The target was glucosamine--fructose-6-phosphate aminotransferase from Pseudomonadota.

Target sequence: MSEKFPMILLPASVGAWGADAFSSTLKAELERLRSDVLPIAHAVGAGNRLDDSDLGIIVNEVRSDESRIYARVGVFFAEIIDCVTCGGGSGMRDEAYCELSVTIDRATGEAGFVPL

Starting nanobody: QVQLVESGGGLVQAGGSLRLSCAASGRTKRLRTLGWFRQAPGKEREFVAAIMRVIGRTYYADSVKGRFTISRDNAKNTVYLQMNSLKPEDTAVYYCAASNKYTDELSIESEYDYWGQGTQVTVSS

Structure prediction before any mutation:
Amino acid sequence: MSEKFPMILLPASVGAWGADAFSSTLKAELERLRSDVLPIAHAVGAGNRLDDSDLGIIVNEVRSDESRIYARVGVFFAEIIDCVTCGGGSGMRDEAYCELSVTIDRATGEAGFVPL
Amino acid sequence: QVQLVESGGGLVQAGGSLRLSCAASGRTKRLRTLGWFRQAPGKEREFVAAIMRVIGRTYYADSVKGRFTISRDNAKNTVYLQMNSLKPEDTAVYYCAASNKYTDELSIESEYDYWGQGTQVTVSS
């Protein structure tokens, strides 16, 4: 028996595979994960902070083979650029975008994420 | 709140061109998608075109693809619809719409939070 690892499951998305609602289901499931799970932190500049309060997902491409679903998704978020001379406000908010490769096991719902 | 004001409508002969503009004002920083819908008399409002503000990706209804071009000027909070090779079936009231959501379902009216009052486009034969 394999040692258990922390893993991410997308059960709603796996359950919706083959249905018209797959893309909207995947979008919603990924949006609930946010930056805690989605590997987007490296996309912010050095010294900047990630703001995922309005994080959004779009599903750009979907394909599958007999064992896995593959999706290319776009992630909209923001980075906060600190401005030490701006009077002590919350910094400048700049809109950001990156893409992820998502792989989902069709049998288990296990998901992997790779920055693109 | 966000206000959307359309302009550029009018009367044009078939085969002609018009350029519509939609200026957004108010709290525009959360606008994610801007688009155009149209409604001919006695018909349901239908999707025409949309553009994602951040990445500039565009979407078109099949009926206008190749003839209409949507573009944006983020500095002016304005979106444009260039309409070429106009046909009488393009006659409609054209509405600007804006969404504060990131979505692939850009043809669905319920995804749009703000609407303009519309501008009439009439294409004569």

Every structure and every verdict on binding here came from a prediction, not a measurement.

## Mutant 1: positions 52, 54 and 104

We begin with Met52→Ile + Val54→His + Asp104→Ile, numbering straight along the chain. In the binder's CDR2 loop, Met52 lay against the target's Ile58, and Val54 against its Phe76 and Glu95. In CDR3, Asp104 touched target Ile58 and hydrogen-bonded to the backbone of target Val59.

The mutant scored far below the starting design. The model could not place it reliably, so any of the three substitutions might have been responsible.

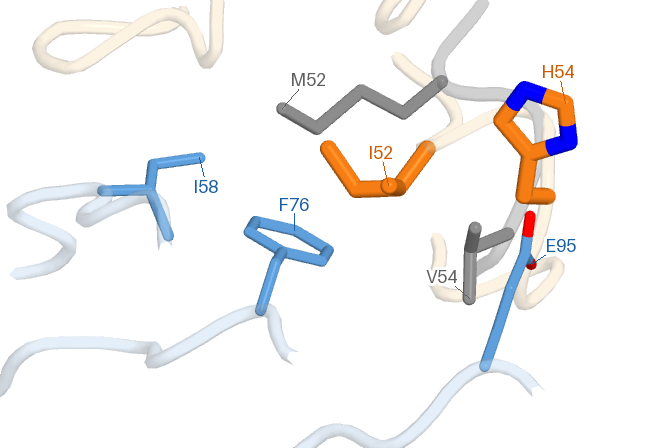
Val54→His and Met52→Ile beside target Ile58, Phe76 and Glu95, with old side chains gray, new ones orange and target residues blue. These views use one predicted model apiece and draw its polar contacts as dashes; some don't hold up in repeat predictions, and the text doesn't count them.

## Mutant 2: position 104

Asp104→Glu lengthened the acidic side chain that met the target's Ile58 and Val59 by one carbon. It scored about level with the start and was not kept. Glutamate made the same contacts, suggesting that the extra reach was tolerated but added little.

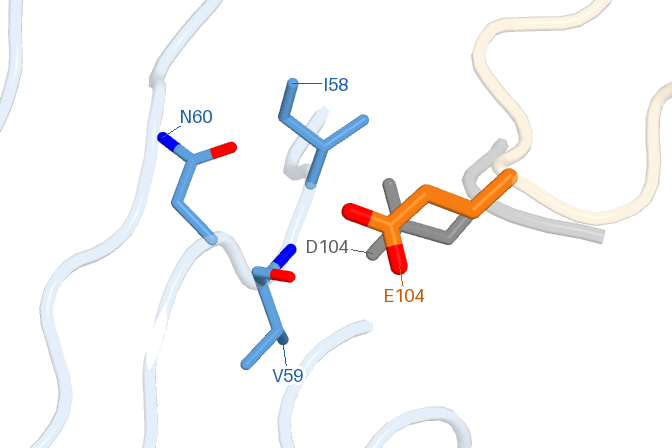
Asp104→Glu beside target Ile58, Val59 and Asn60.

## Mutant 3: all three loops

Next came Leu31→Ile + Val54→Leu + Tyr102→His + Asp104→Asn. Leu31, in CDR1, had no lasting target contact, while Val54 and Asp104 sat as we just saw. Tyr102, in CDR3, rested on target Gly56 and Phe76, with a backbone hydrogen bond to Lys27 and another hydrogen bond to Glu95.

By the model, this mutant was more likely to bind, and it became the best design so far. Leu54 additionally reached target Ala96. His102 gave up only the Glu95 bond, and Asn104 held Val59 but left Ile58. The larger leucine may have covered the surface around Phe76 better, though its effect was not isolated.

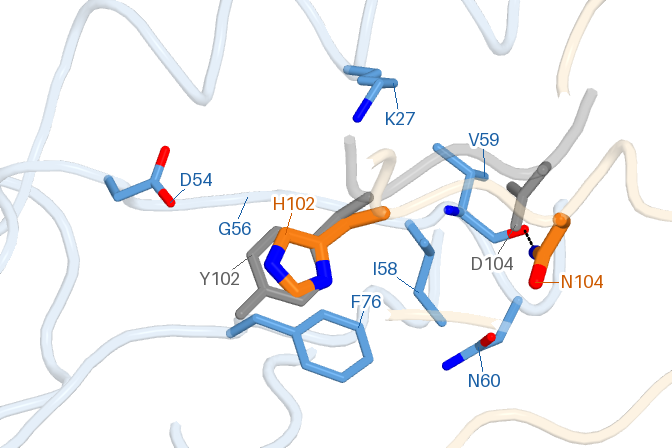
Tyr102→His and Asp104→Asn among target residues including Lys27, Gly56, Val59 and Phe76.

## Mutant 4: positions 55, 102 and 104

Now consider Ile55→His + His102→Ser + Asn104→His. Ile55, in CDR2, lay against the target's aromatic Phe76 and Tyr97. His102 met target Lys27, Gly56 and Phe76, and Asn104 bonded to Val59.

This scored far below the best design so far, with no dependable placement. Making position 55 more polar while removing the ring at 102 plausibly cost packing around target Phe76.

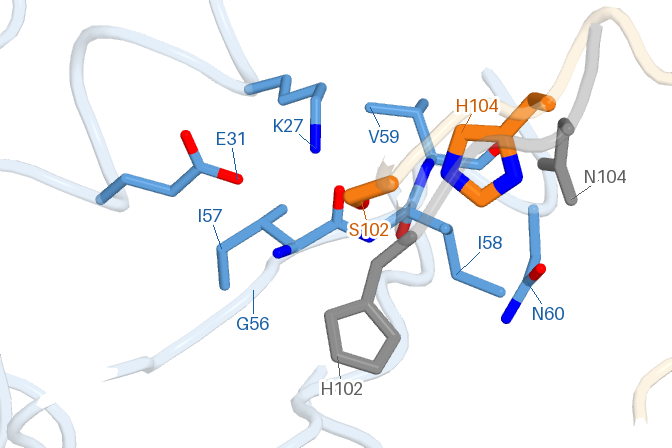
His102→Ser and Asn104→His, overlaid on the earlier pose, near target Lys27, Gly56 and Val59.

## Mutant 5: positions 32, 103 and 104

Arg32→Glu + Thr103→Gly + Asn104→Phe included a charge reversal in CDR1, where Arg32 formed salt bridges with target Asp54 and Glu95. In CDR3, Thr103 grazed target Ile58, and Asn104 held the Val59 backbone.

The model judged it much less likely to bind and found no convincing complex. An acid facing two acids should be repelled, although a floppier glycine and a bulky phenylalanine could also have contributed.

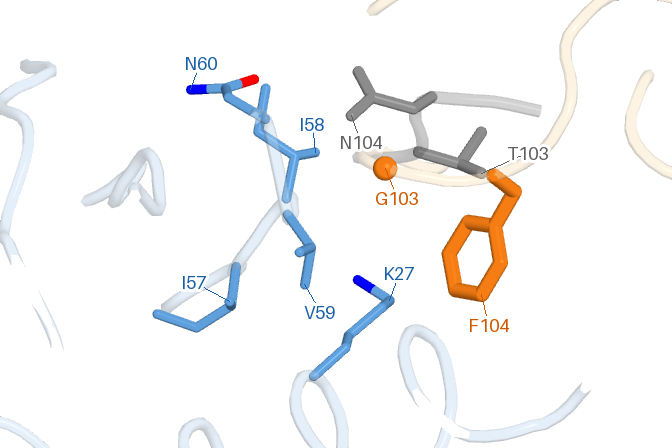
Asn104→Phe and Thr103→Gly, superimposed on the earlier pose, near target Ile58, Val59 and Asn60.

## Mutant 6: positions 52, 55 and 103

In Met52→Leu + Ile55→Phe + Thr103→Ser, each residue kept its broad character. Met52 had pressed against target Ile58, which Thr103 only brushed, and Ile55 had met target Phe76 and Tyr97.

The result fell far below the best design so far, and its position on the target was uncertain. Perhaps shape mattered as well as hydrophobicity, since a flat ring cannot pack like a branched chain.

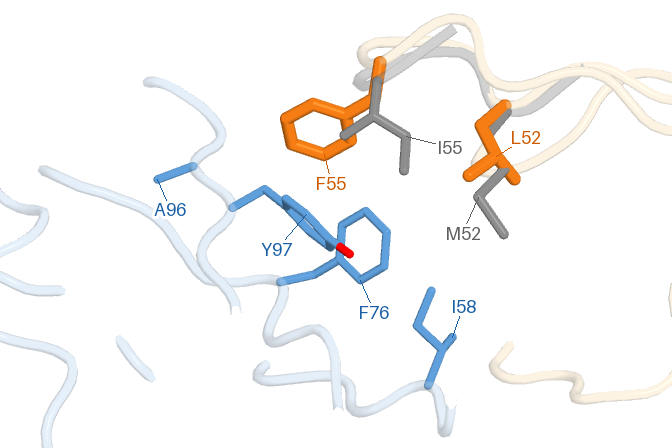
Ile55→Phe and Met52→Leu, placed on the earlier pose, with target Ile58, Phe76, Ala96 and Tyr97.

## Mutant 7: position 52

Met52→Ile, alone, exchanged the flexible side chain on target Ile58 for a shorter, branched one. It scored below the best design so far, so methionine stayed. Ile52 settled on target Phe76 instead, and binder Asn104 gained packing against Val59. In this setting, those gains apparently did not repay the lost Ile58 contact.

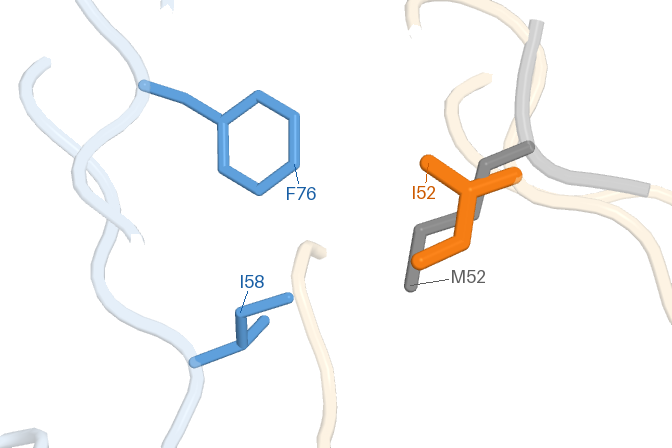
Met52→Ile with target Ile58 and Phe76.

## Mutant 8: positions 57, 102 and 104

Arg57→Gln + His102→Tyr + Asn104→Glu brings us to another CDR2 residue. Arg57 hydrogen-bonded to target Asn60 and formed a salt bridge with Glu99, despite the target's positive Arg72 nearby. His102 met target Lys27, Gly56 and Phe76, and Asn104 met Val59.

Binding was less likely, by the model. Tyr102 recovered its bond to target Glu95, and Glu104 added packing on Ile58 and Val59, but Gln57 merely skimmed Ile58 and Asn60. Losing arginine's salt bridge and hydrogen bond seemed the likeliest cost.

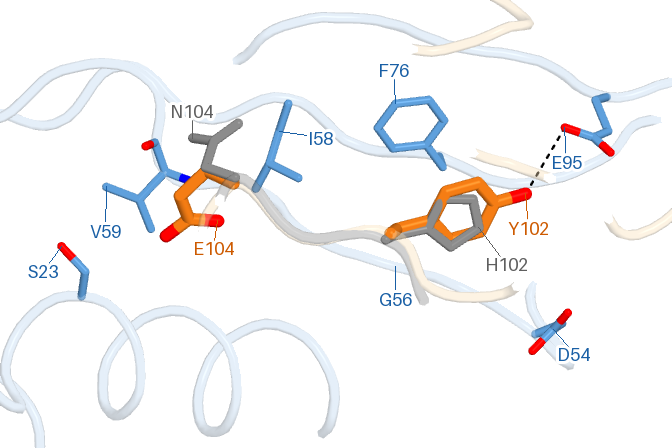
His102→Tyr and Asn104→Glu with target residues including Ile58, Val59, Phe76 and Glu95.

## Mutant 9: position 57

Arg57→Phe put an aromatic ring in place of that same partner of target Asn60 and Glu99. This single substitution scored far below the best design so far and left no trustworthy pose. Phenylalanine offers neither a charge nor side-chain hydrogen bonds, which supported the idea that this site favored arginine's long, positive reach.

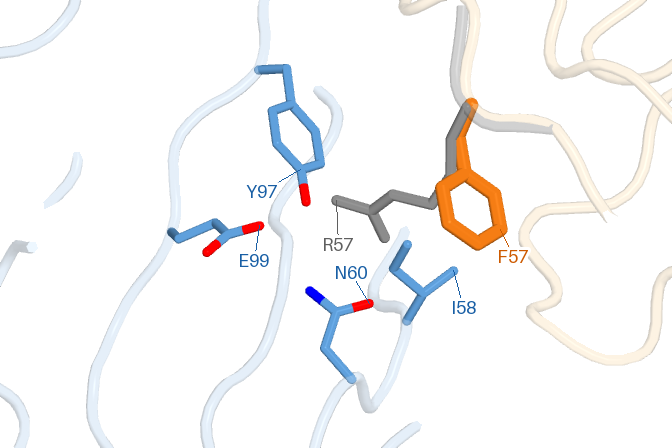
Arg57→Phe, overlaid on the earlier pose, near target Ile58, Asn60, Tyr97 and Glu99.

## Mutant 10: positions 30, 54 and 55

Then came Arg30→Trp + Leu54→Ile + Ile55→Val. Arg30, in CDR1, had a salt bridge to the target's Asp54. The binder's Leu54 covered target Phe76, Glu95 and Ala96, and its Ile55 covered Phe76 and Tyr97.

Predicted binding became far less likely, and no reliable arrangement emerged. The missing salt bridge, the reshaped hydrophobic pair, or both could have been the cause.

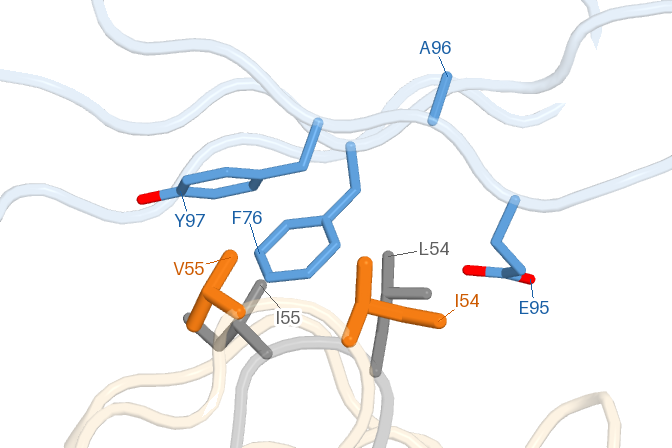
Leu54→Ile and Ile55→Val beside target Phe76, Glu95, Ala96 and Tyr97.

## Mutant 11: positions 29, 34 and 100

With Lys29→Ser + Leu34→Met + Asn100→Thr, we move away from the main contacts. In CDR1, Lys29 just brushed target Glu95. Neither Leu34, in the same loop, nor Asn100, in CDR3, touched the target consistently.

The mutant scored above the best design so far, and all three substitutions were carried forward. The new residues were just as peripheral, so contacts did not explain the gain.

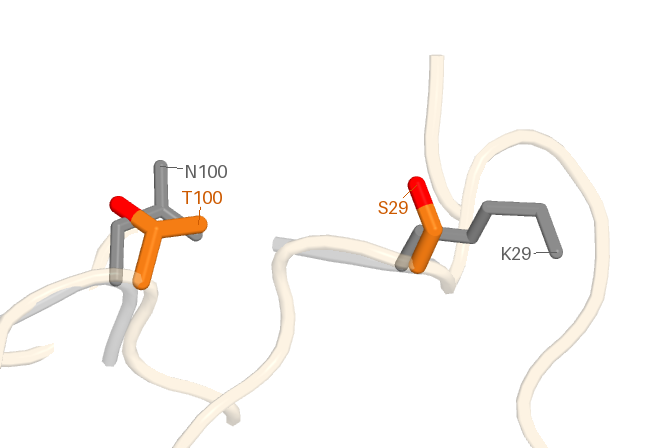
Lys29→Ser and Asn100→Thr, with no target residue near enough to draw.

## Mutant 12: positions 33, 53 and 113

In Thr33→Gly + Arg53→Lys + Asp113→Ala, only CDR2's Arg53 had a steady partner, a salt bridge with target Glu95. Thr33 sat in CDR1 and Asp113 in CDR3.

The model rated this one more likely to bind, making it the best design so far. Yet none of the new residues held a steady contact, and binder Arg57 lost a hydrogen bond it had been making to target Tyr97. The contacts offered no explanation, and a change in loop shape was only a possibility.

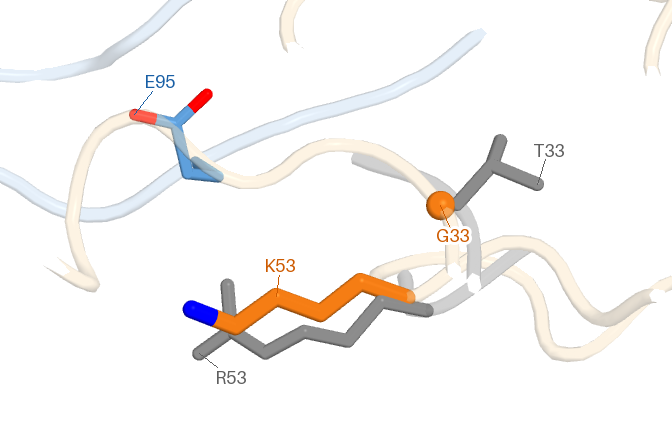
Arg53→Lys and Thr33→Gly with target Glu95.

## Mutant 13: positions 54, 102 and 103

Leu54→Ile + His102→Arg + Thr103→Pro altered two neighbors of target Phe76. Leu54 also met target Glu95 and Ala96, His102 also met Lys27 and Gly56, and Thr103 lightly touched Ile58.

It landed far below the best design so far, without a credible pose. Earlier branching at 54, a long charged chain at 102 or proline's backbone constraint might each have disturbed the fit.

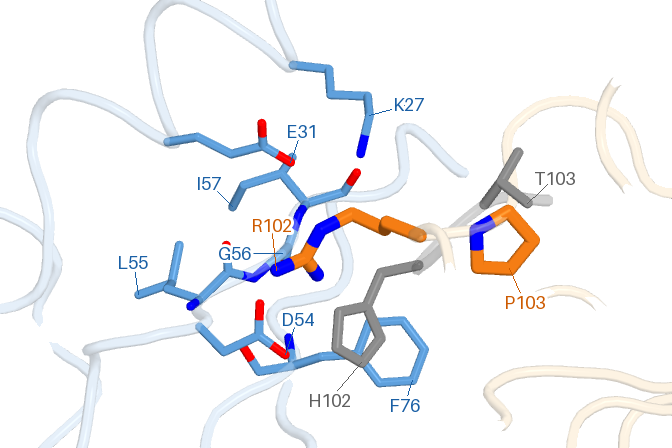
His102→Arg and Thr103→Pro, set on the earlier pose, near target Lys27, Asp54, Gly56 and Phe76.

## Mutant 14: position 52

Met52→Ile now came up again, in a binder whose Met52 only grazed target Ile58 and Phe76. It scored above the best design so far and was kept.

As in mutant 7, Ile52 packed against Phe76. This time, however, methionine had no firm Ile58 contact to surrender, which may explain why the same substitution went the opposite way.

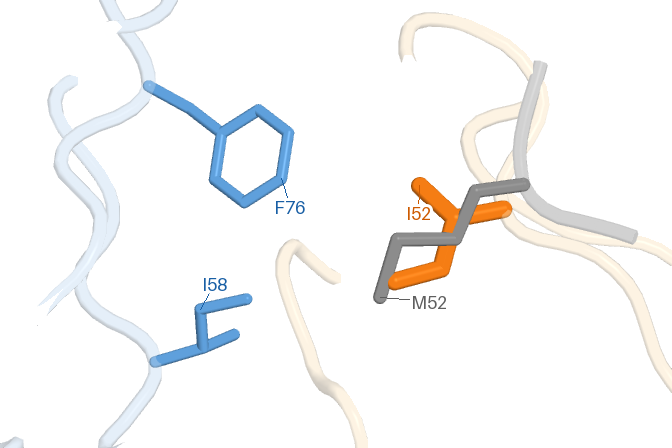
Met52→Ile beside target Ile58 and Phe76.

## Mutant 15: positions 52, 54 and 55

Ile52→Tyr + Leu54→Ile + Ile55→Leu reworked the hydrophobic side of CDR2. Ile52 had rested on target Phe76, Leu54 on Phe76, Glu95 and Ala96, and Ile55 by now on Tyr97 alone.

By the model, this mutant was far less likely to bind, and it could not be positioned with confidence. Tyrosine may have crowded the cluster, or the swapped branching may have spoiled its packing.

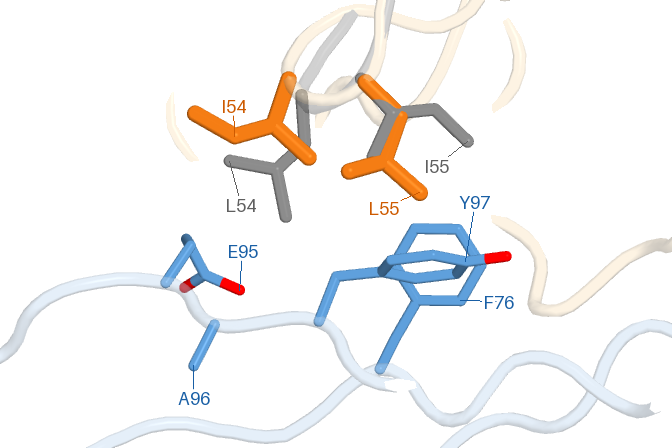
Leu54→Ile and Ile55→Leu, overlaid on the earlier pose, with target Phe76, Glu95, Ala96 and Tyr97.

## What the predictions favored

The overall best was mutant 14, which also carried the substitutions of mutants 3, 11 and 12. It scored far above the start, with a confidently predicted interface.

Final sequence: QVQLVESGGGLVQAGGSLRLSCAASGRTSRIRGMGWFRQAPGKEREFVAAIIKLIGRTYYADSVKGRFTISRDNAKNTVYLQMNSLKPEDTAVYYCAASTKHTNELSIESEYAYWGQGTQVTVSS

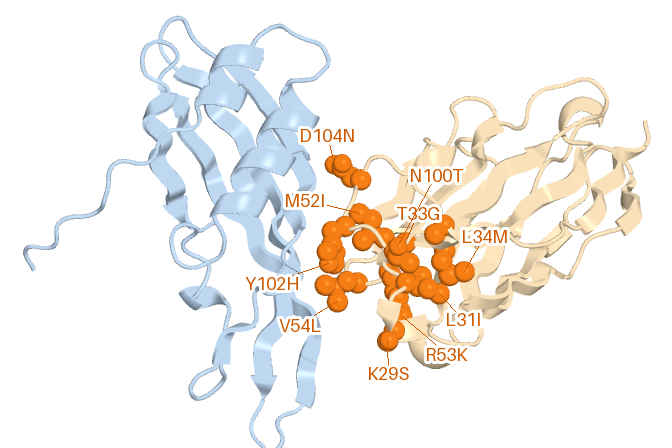
The whole final complex, with the target pale blue, the binder pale orange and side chains that differ from the start as orange spheres.

So what did this target want? The predictions favored aliphatic side chains against its aromatic patch: binder Ile52 and Leu54 on Phe76, and Ile55 on Tyr97. Isoleucine at 52 helped only in the later background. At binder position 102 they favored a ring over target Gly56 and Phe76, histidine in the best design. At 104, asparagine, aspartate and glutamate all kept the hydrogen bond to the target's Val59 backbone.

Around that patch, they favored positive charges facing the target's acids: binder Arg32 with Asp54 and Glu95, and Arg57 with Glu99 and the neutral Asn60. The starting salt bridges from binder positions 30 and 53 were absent from the final interface.

The clearest thing to avoid was replacing Arg57 with a nonpolar ring. The predictions also went against an acid at 32, serine or arginine at 102, hydrophobic residues at 104, isoleucine or histidine at 54, and every tested replacement of Ile55, though each of those warnings came from mutants carrying several substitutions at once.